Q: The target is the LA2681-like HEPN domain-containing protein.

Target sequence: MFPIHSRFPKEMAVIGRLLVDYGDLELDLMNCVQVMRGYDLNSTLKTMFRVRGETSRIDIADGLGRVPYTAVNMASEFDAVIAAMRQCLKIRNRYAHAFWHDPNQGRALCYVSLEELAKEVDEVRDLTSLTFFYIDEALLLKQEQFFEYTRALINHVNHQGQFKSGKSLQQPFPLPKAVPNPPAYTRKA

Starting binder: MSLRDYFQLNDLNRAIVAFAKGSEEDGREARRLVRYLKRRRGEFDPINKKLLDAHERTLRRVEAAQ

The predicted pose of the binder on its target:
């Protein structure tokens, strides 16, 4: 077992949920797109998921859904879905590519972001000056709230699009109250 | 959540819409799908439970208007 699992079980549980839940958001996004493409689930699934990069999948979904959602005057709402998905991916990727540390024997959980390190310097020569990003359970729960908001937003846009285009006789999912983008970390050192 | 759930809930919606437009065949299919999906309801997440229940209410409303 990796050492941080025993020292930070609450935090690791939330991180595990975030990593898994992003996959469900991708399926929700695909469904949101395919309903406006004549319920062409097979074509939409193949177009989005034959590509390996998660950023590319969002770009493809944006391209596939843009015209039909614009046609029902939902371009802004669909923009909000795409933006929320990109924010969820950003959060998920920080943890998927994190190198974890416990500098104070269970008092602090932090990580080195290999993606951020690759952006900060031309060459990595002094590993003793690494930047550490701190997180805690409260932050992680805010990030999970944003994932839940994103799912609610996708479902609202999906069923509103179907209703406005005459593909459905009902819209059971109201527009969720907007949740601000959560911070990526509590502090850095 | 599964692709099967997306297929079946979308098929139900489409059958209800067709029934509302006068297709008795799709009305029979919608009733069959509601019955089947209600047996699977325990497998759905809360969002898909709410969606199934909303489709059933809509089907009953369409039936009453026929």
């Amino acid at each position: 077992m990796f050492p941080i699992h025993s020292r930070f079980p609450k935090e690791m549980a939330v991180i595990g949920r975030l990593l898994v839940d992003y996959g469900d958001l991708e399926l929700d996004l695909m469904n949101c797109v395919q309903v406006m493409r004549g319920y062409d689930l097979n074509s939409t699934l193949k177009t989005m998921f034959r590509v390996r990069g998660e950023t590319s999948r969002i770009d493809i979904a944006d391209g596939l859904g843009r015209v039909p959602y614009t046609a029902v005057n939902m371009a802004s709402e669909f923009d909000a879905v795409i933006a929320a998905m990109r924010q969820c991916l950003k959060i998920r990727n920080r943890y998927a590519h994190a190198f974890w540390h416990d500098p104070n024997q269970g008092r602090a959980l932090c990580y080195v972001s290999l993606e951020e390190l690759a952006k900060e310097v031309d060459e990595v020569r002094d590993l003793t000056s690494l930047t550490f990003f701190y997180i805690d359970e409260a932050l992680l729960l805010k990030q999970e709230q944003f994932f839940e908001y994103t799912r609610a937003l996708i479902n609202h846009v999906n069923h509103q699009g179907q209703f406005k285009s005459g593909k459905s006789l009902q819209q059971p999912f109201p527009l969720p109250k907007a949740v601000p983008n959560p911070p990526a970390y509590t502090r850095k050192a | 959540m599964s692709l099967r759930d997306y297929f079946q809930l979308n098929d139900l919606n489409r059958a209800i819409v067709a029934f509302a437009k006068g297709s008795e065949e799709d009305g029979r299919e919608a009733r069959r799908l509601v019955r089947y999906l209600k047996r699977r309801r325990g497998e759905f997440d809360p969002i898909n439970k709410k969606l199934l229940d909303a489709h059933e209410r809509t089907l009953r409303r369409v039936e009453a208007a026929q």

A: All structures and effects on binding here are computed predictions, not measurements.

Q: Imagine a design that differs from the starting binder, our template, only by R14→M + V17→I. How does its affinity compare?

A: Lower predicted affinity than the template. In the binder's first helix, I17 settles against target K167 and L169, which valine only grazed, but M14 gives up most of arginine's contact with target Y39. That loss may outweigh the gain.

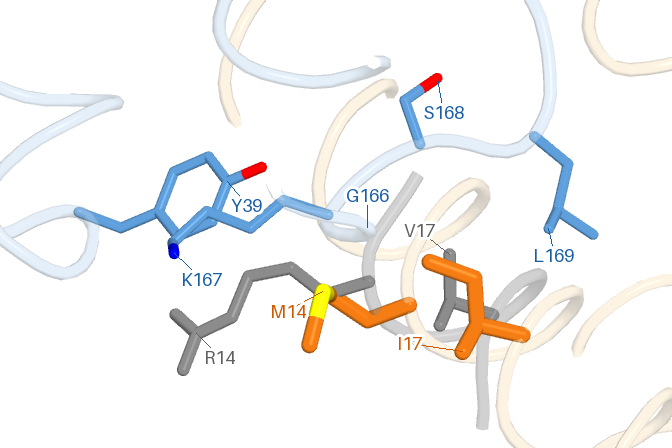
R14→M + V17→I near target Y39, K167 and L169, with old side chains gray, new ones orange and target residues blue. These views use one predicted model apiece and draw its polar contacts as dashes; the discussion ignores those that don't recur across predictions.

Q: Is Y6→N + K50→L a gain or a loss for binding?

A: A predicted loss. Binder Y6 lies against target L27 and N31 and hydrogen-bonds to D28, whereas the shorter asparagine hardly reaches N31. In the third helix, L50 still meets target F173 but lacks lysine's amine for bonding to the P172 backbone.

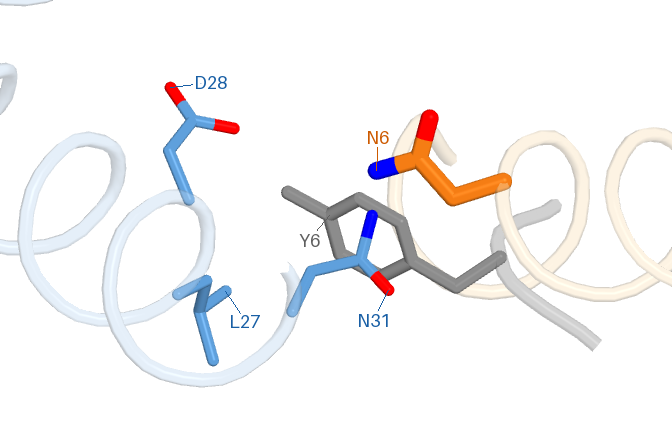
Y6→N beside target L27, D28 and N31.

Q: How do you rate G42→P + H55→Y?

A: Beneficial, by prediction, and this becomes the template. Binder Y55 trades histidine's hydrogen bond to target Q170 for packing against it, and binder T58 gains a bond to Q170. P42, in the second helix, has no lasting target contact, but either replacement could contribute.

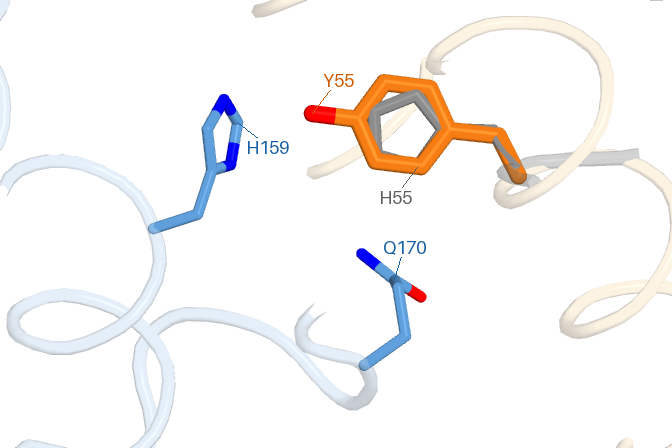
H55→Y beside target H159 and Q170.

Q: Suppose the new template carries Y6→N + L51→V. What happens to affinity?

A: It is predicted to fall. Binder V51 retains leucine's contacts with target H159 and F173, though binder I47 slips off target R151. N6 again forfeits tyrosine's packing and its bond to target D28, suggesting that this site needs the ring's reach.

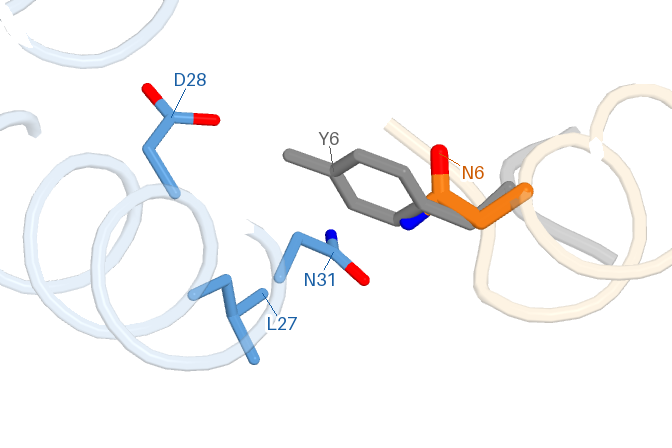
Y6→N with target L27, D28 and N31.

Q: Does I16→W + Y55→T come out as a gain or a loss?

A: A loss, as modelled. Binder W16 gains packing against target L169, and T55 hydrogen-bonds to target Q170 where tyrosine lay against it. However, binder N10 and N13 lose contacts with target Y39, and T58 leaves target L169, perhaps displaced by the bulky tryptophan.

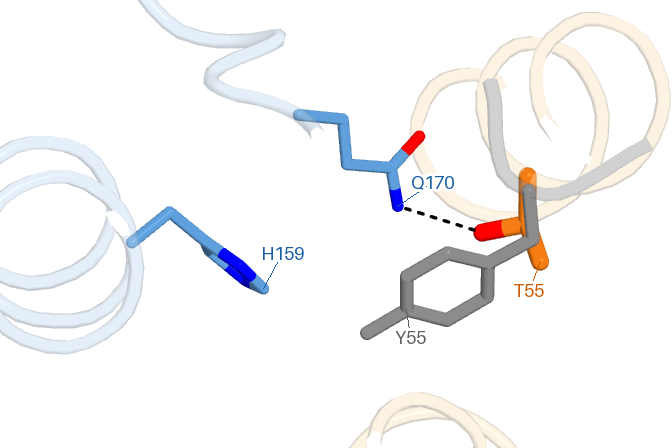
Y55→T beside target H159 and Q170.

Q: Rate N10→D + K49→R as a change to binding.

A: Most likely beneficial, the prediction says, and both replacements enter the template. Binder D10 stays against target Y39 and adds a hydrogen bond to Q34, plausibly because a carboxylate is a good acceptor for glutamine's amide. Binder position 49 has no stable target contact either way.

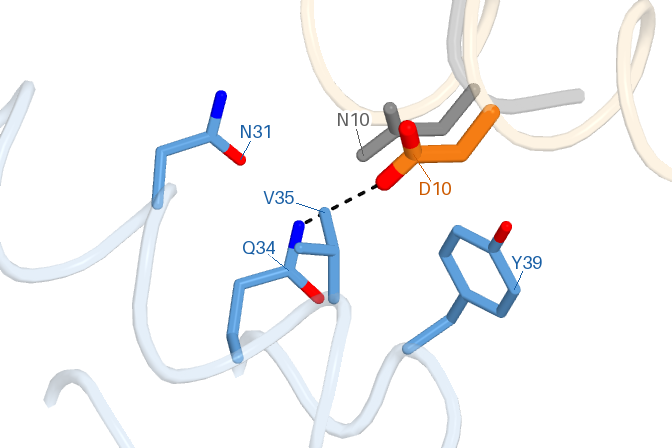
N10→D among target N31, Q34, V35 and Y39.

Q: How would affinity compare with D45→W + K50→Y?

A: Far lower predicted affinity. The binder gives up the salt bridge from its loop residue D45 to target R151, along with the lysine that bonds to the target's P172 backbone. This design cannot be placed reliably, so what the new rings touch is unknown.

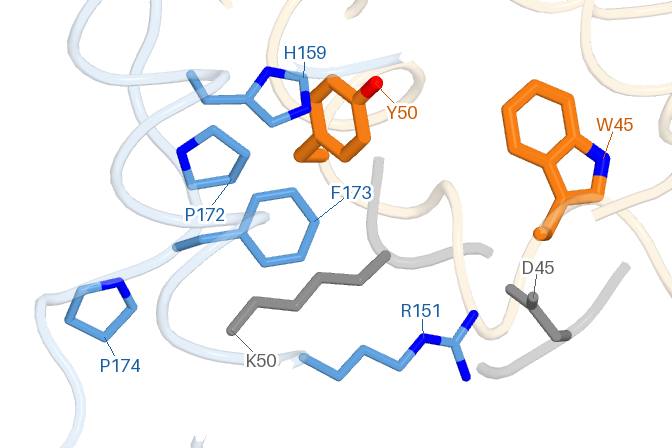
D45→W + K50→Y laid onto the template's pose, near target R151, P172 and F173.

Q: Is D10→N + P42→G a gain or a loss?

A: A computed loss. Both restore starting residues. Binder N10 keeps its contact with target Y39 but drops the bond to Q34, and neither residue at 42 engages the target steadily. This supports, without isolating, a benefit from aspartate.

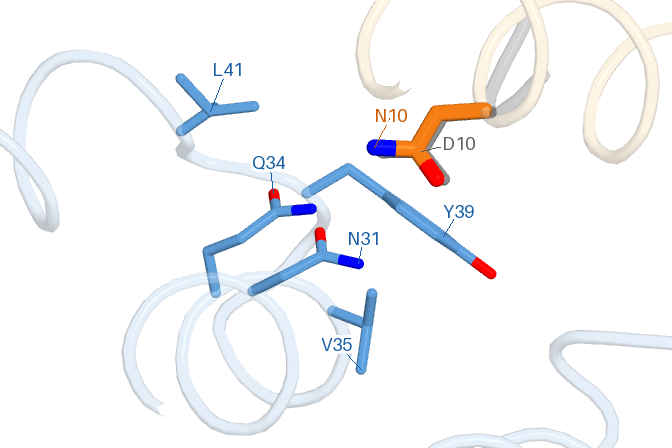
D10→N near target Q34, Y39 and L41.

Q: What is your rating of Y6→Q + D10→L?

A: Harmful, by prediction. Neither new side chain holds a target contact, so the binder's hydrogen bonds to target D28 and Q34 disappear, as does the packing around them. Leucine's side chain cannot hydrogen-bond, and glutamine lacks tyrosine's broad face.

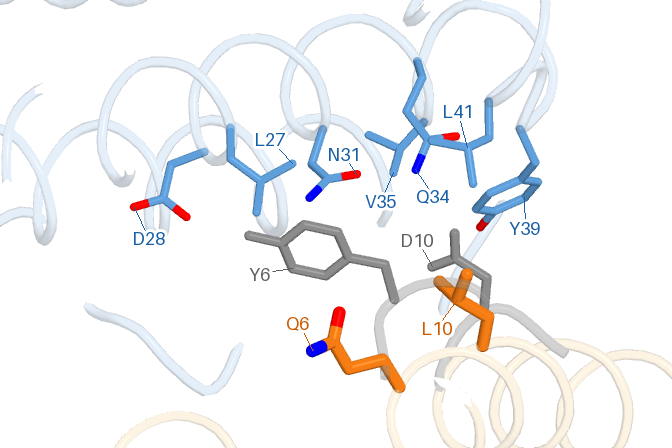
Y6→Q + D10→L near target D28, N31, Q34 and Y39.

Q: Picture the template with only D45→M + Y55→F. Where does affinity land?

A: Roughly unchanged in the prediction, so the template stays. Binder F55 rests on target Q170 as tyrosine does, suggesting the hydroxyl is dispensable. M45 merely brushes target D24 and R151. Either the lost salt bridge matters little, or new contacts, such as binder F7 with target M30, compensate.

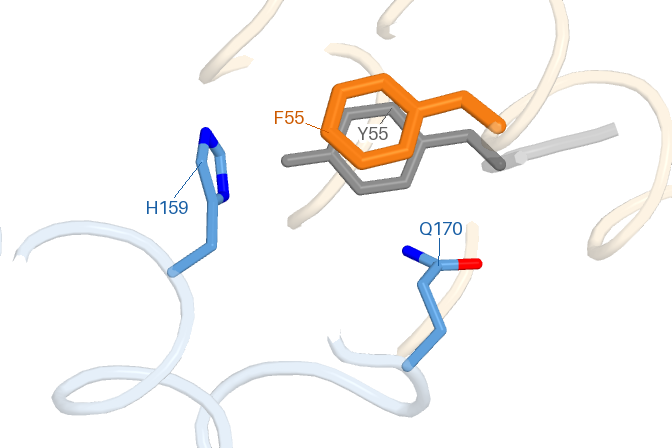
Y55→F beside target H159 and Q170.

Q: Would binding gain or lose from M1→F + D10→Q?

A: It is expected to lose. At the binder's tip, F1 only skims target L27, where methionine sat snugly. Binder Q10 preserves the contacts with target Q34 and Y39, so bonding to Q34 does not guarantee success. Aspartate's charge or shorter length may matter too.

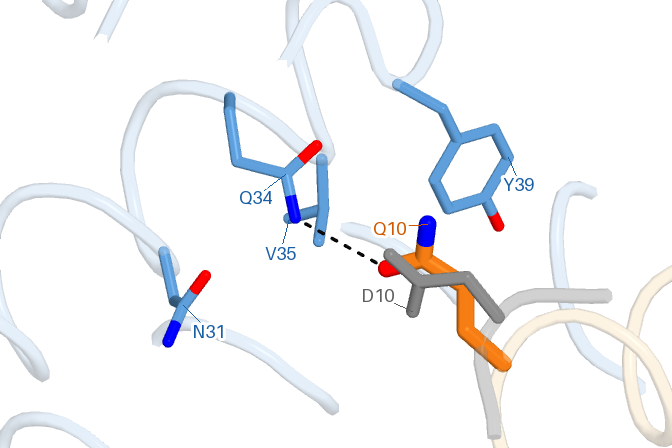
D10→Q among target N31, Q34, V35 and Y39.

Q: How does F7→W + N13→F rate?

A: Very harmful, by prediction. In the template, F7 meets target L41, while N13 hydrogen-bonds to target Y39 and the K167 backbone. Phenylalanine cannot supply those bonds, and tryptophan may crowd its site, but no trustworthy pose emerges to confirm either idea.

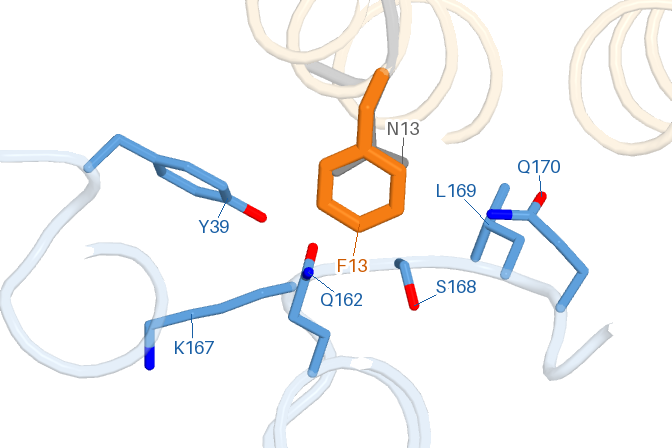
N13→F laid onto the template's pose, near target Y39, K167 and S168.

Q: Imagine I47→D + Y55→T. Is affinity higher, lower or comparable?

A: Lower, as computed, despite new polar contacts. Binder D47 forms a salt bridge with target R151 and a hydrogen bond with N155, and T55 bonds to target Q170. These replace packing, which may be worth more, since polar groups must shed water to pair up.

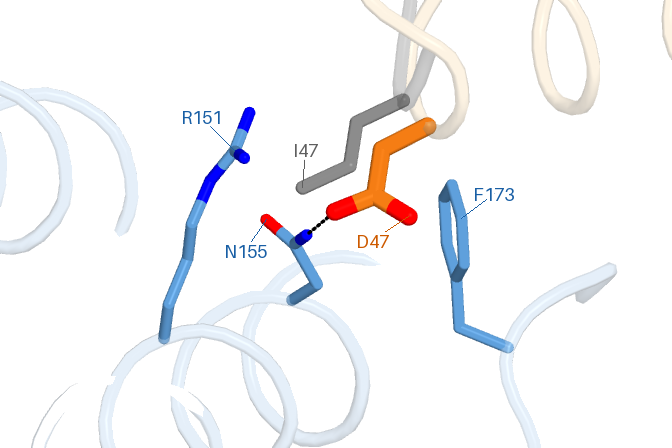
I47→D beside target R151, N155 and F173.

Q: Gain or loss for L51→Y + T58→S?

A: A large predicted loss. Binder S58 keeps the bond to target Q170 but, lacking threonine's methyl, stops packing against L169 and Q170. Binder Y51 still meets target H159 and F173, yet its bulk may shift the binder: N13 loses target Y39, and Y55 loses target Q170.

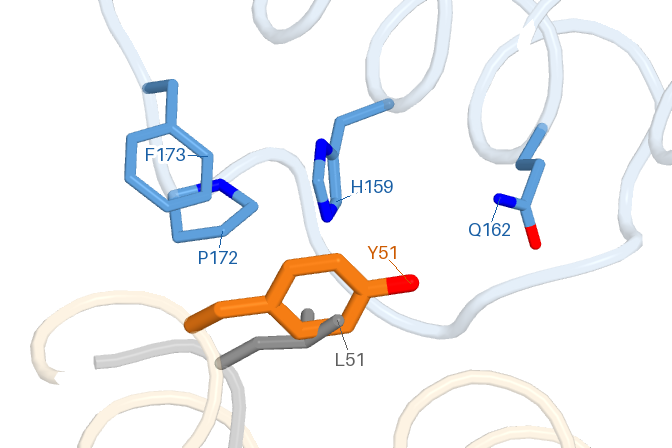
L51→Y among target H159, Q162, P172 and F173.

Q: How would you rate D45→E + L51→N?

A: Strongly harmful, as modelled. Binder E45 keeps the bridge to target R151 but brings its negative charge close to target D24. Polar N51 retains target F173 and loses H159, while binder K50 loses its bond to target P172. Repulsion and poorer packing may both contribute.

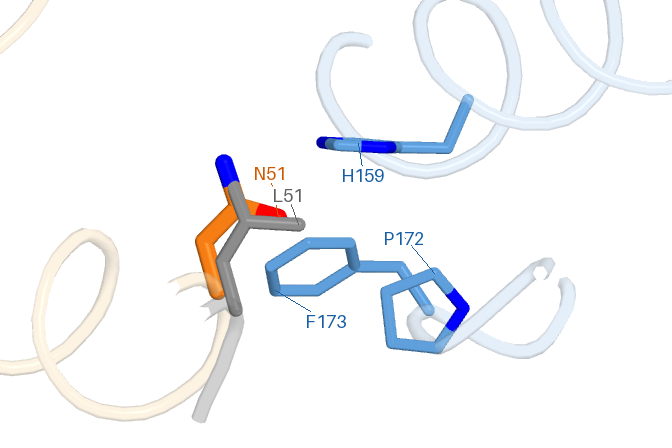
L51→N beside target H159, P172 and F173.

Q: With E24→Q + R49→A, how does affinity compare?

A: Higher predicted affinity, making this the template. Neither binder position touches the target steadily, before or after, so direct contacts do not explain it. Elsewhere, binder L3, F7 and N13 gain contacts with target L27, M30 and Q162 respectively, while binder Y6 and V17 lose target L41 and L169.

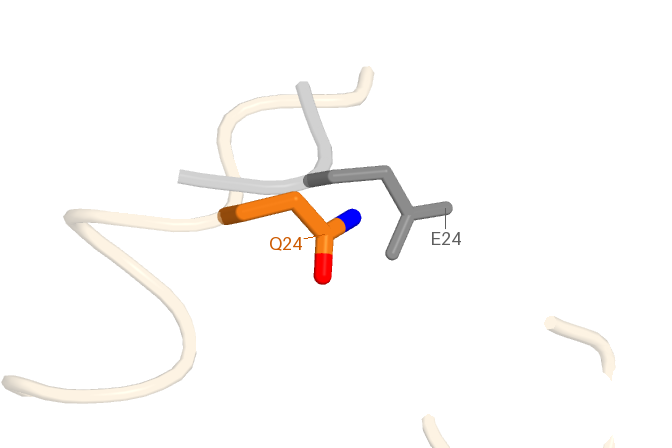
E24→Q on the binder, with no target residue near enough to draw.

Q: Which design is best overall?

A: That one, predicted to bind far better than the start, with a confidently modelled interface. It carries N10→D + E24→Q + G42→P + K49→A + H55→Y.

Final binder: MSLRDYFQLDDLNRAIVAFAKGSQEDGREARRLVRYLKRRRPEFDPINAKLLDAYERTLRRVEAAQ

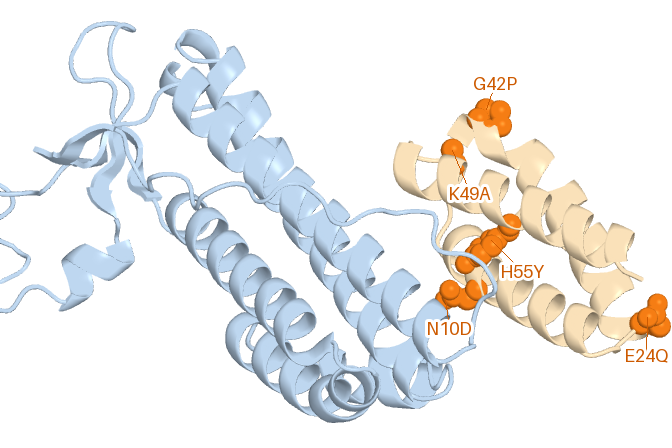
The final complex, with the target pale blue, the binder pale orange and side chains that differ from the start as orange spheres.

Q: What does this target want from a binder?

A: Replacements come in pairs, so individual preferences are inferred. On the binder's first helix, the predictions favor aromatic Y6 against target L27, D28 and N31, and F7 against target L27, M30 and L41. Short polar side chains follow: D10 bonds to target N31 and Q34, and N13 to target Y39, Q162, Q170 and the K167 backbone. The long R14 rests on target Y39.

On the third helix, they favor medium-sized hydrophobic I47 and L51 around target F173, K50 bonding to the target's P172 backbone, and an aromatic ring at 55 alongside T58 at target Q170. Loop residue D45 pairs with target R151, although a design with methionine there holds level.

The predictions disfavor designs that shrink Y6, replace D10, make 47 or 51 polar, extend negative charge toward target D24, or put large rings at binder positions 13, 45, 50 or 51.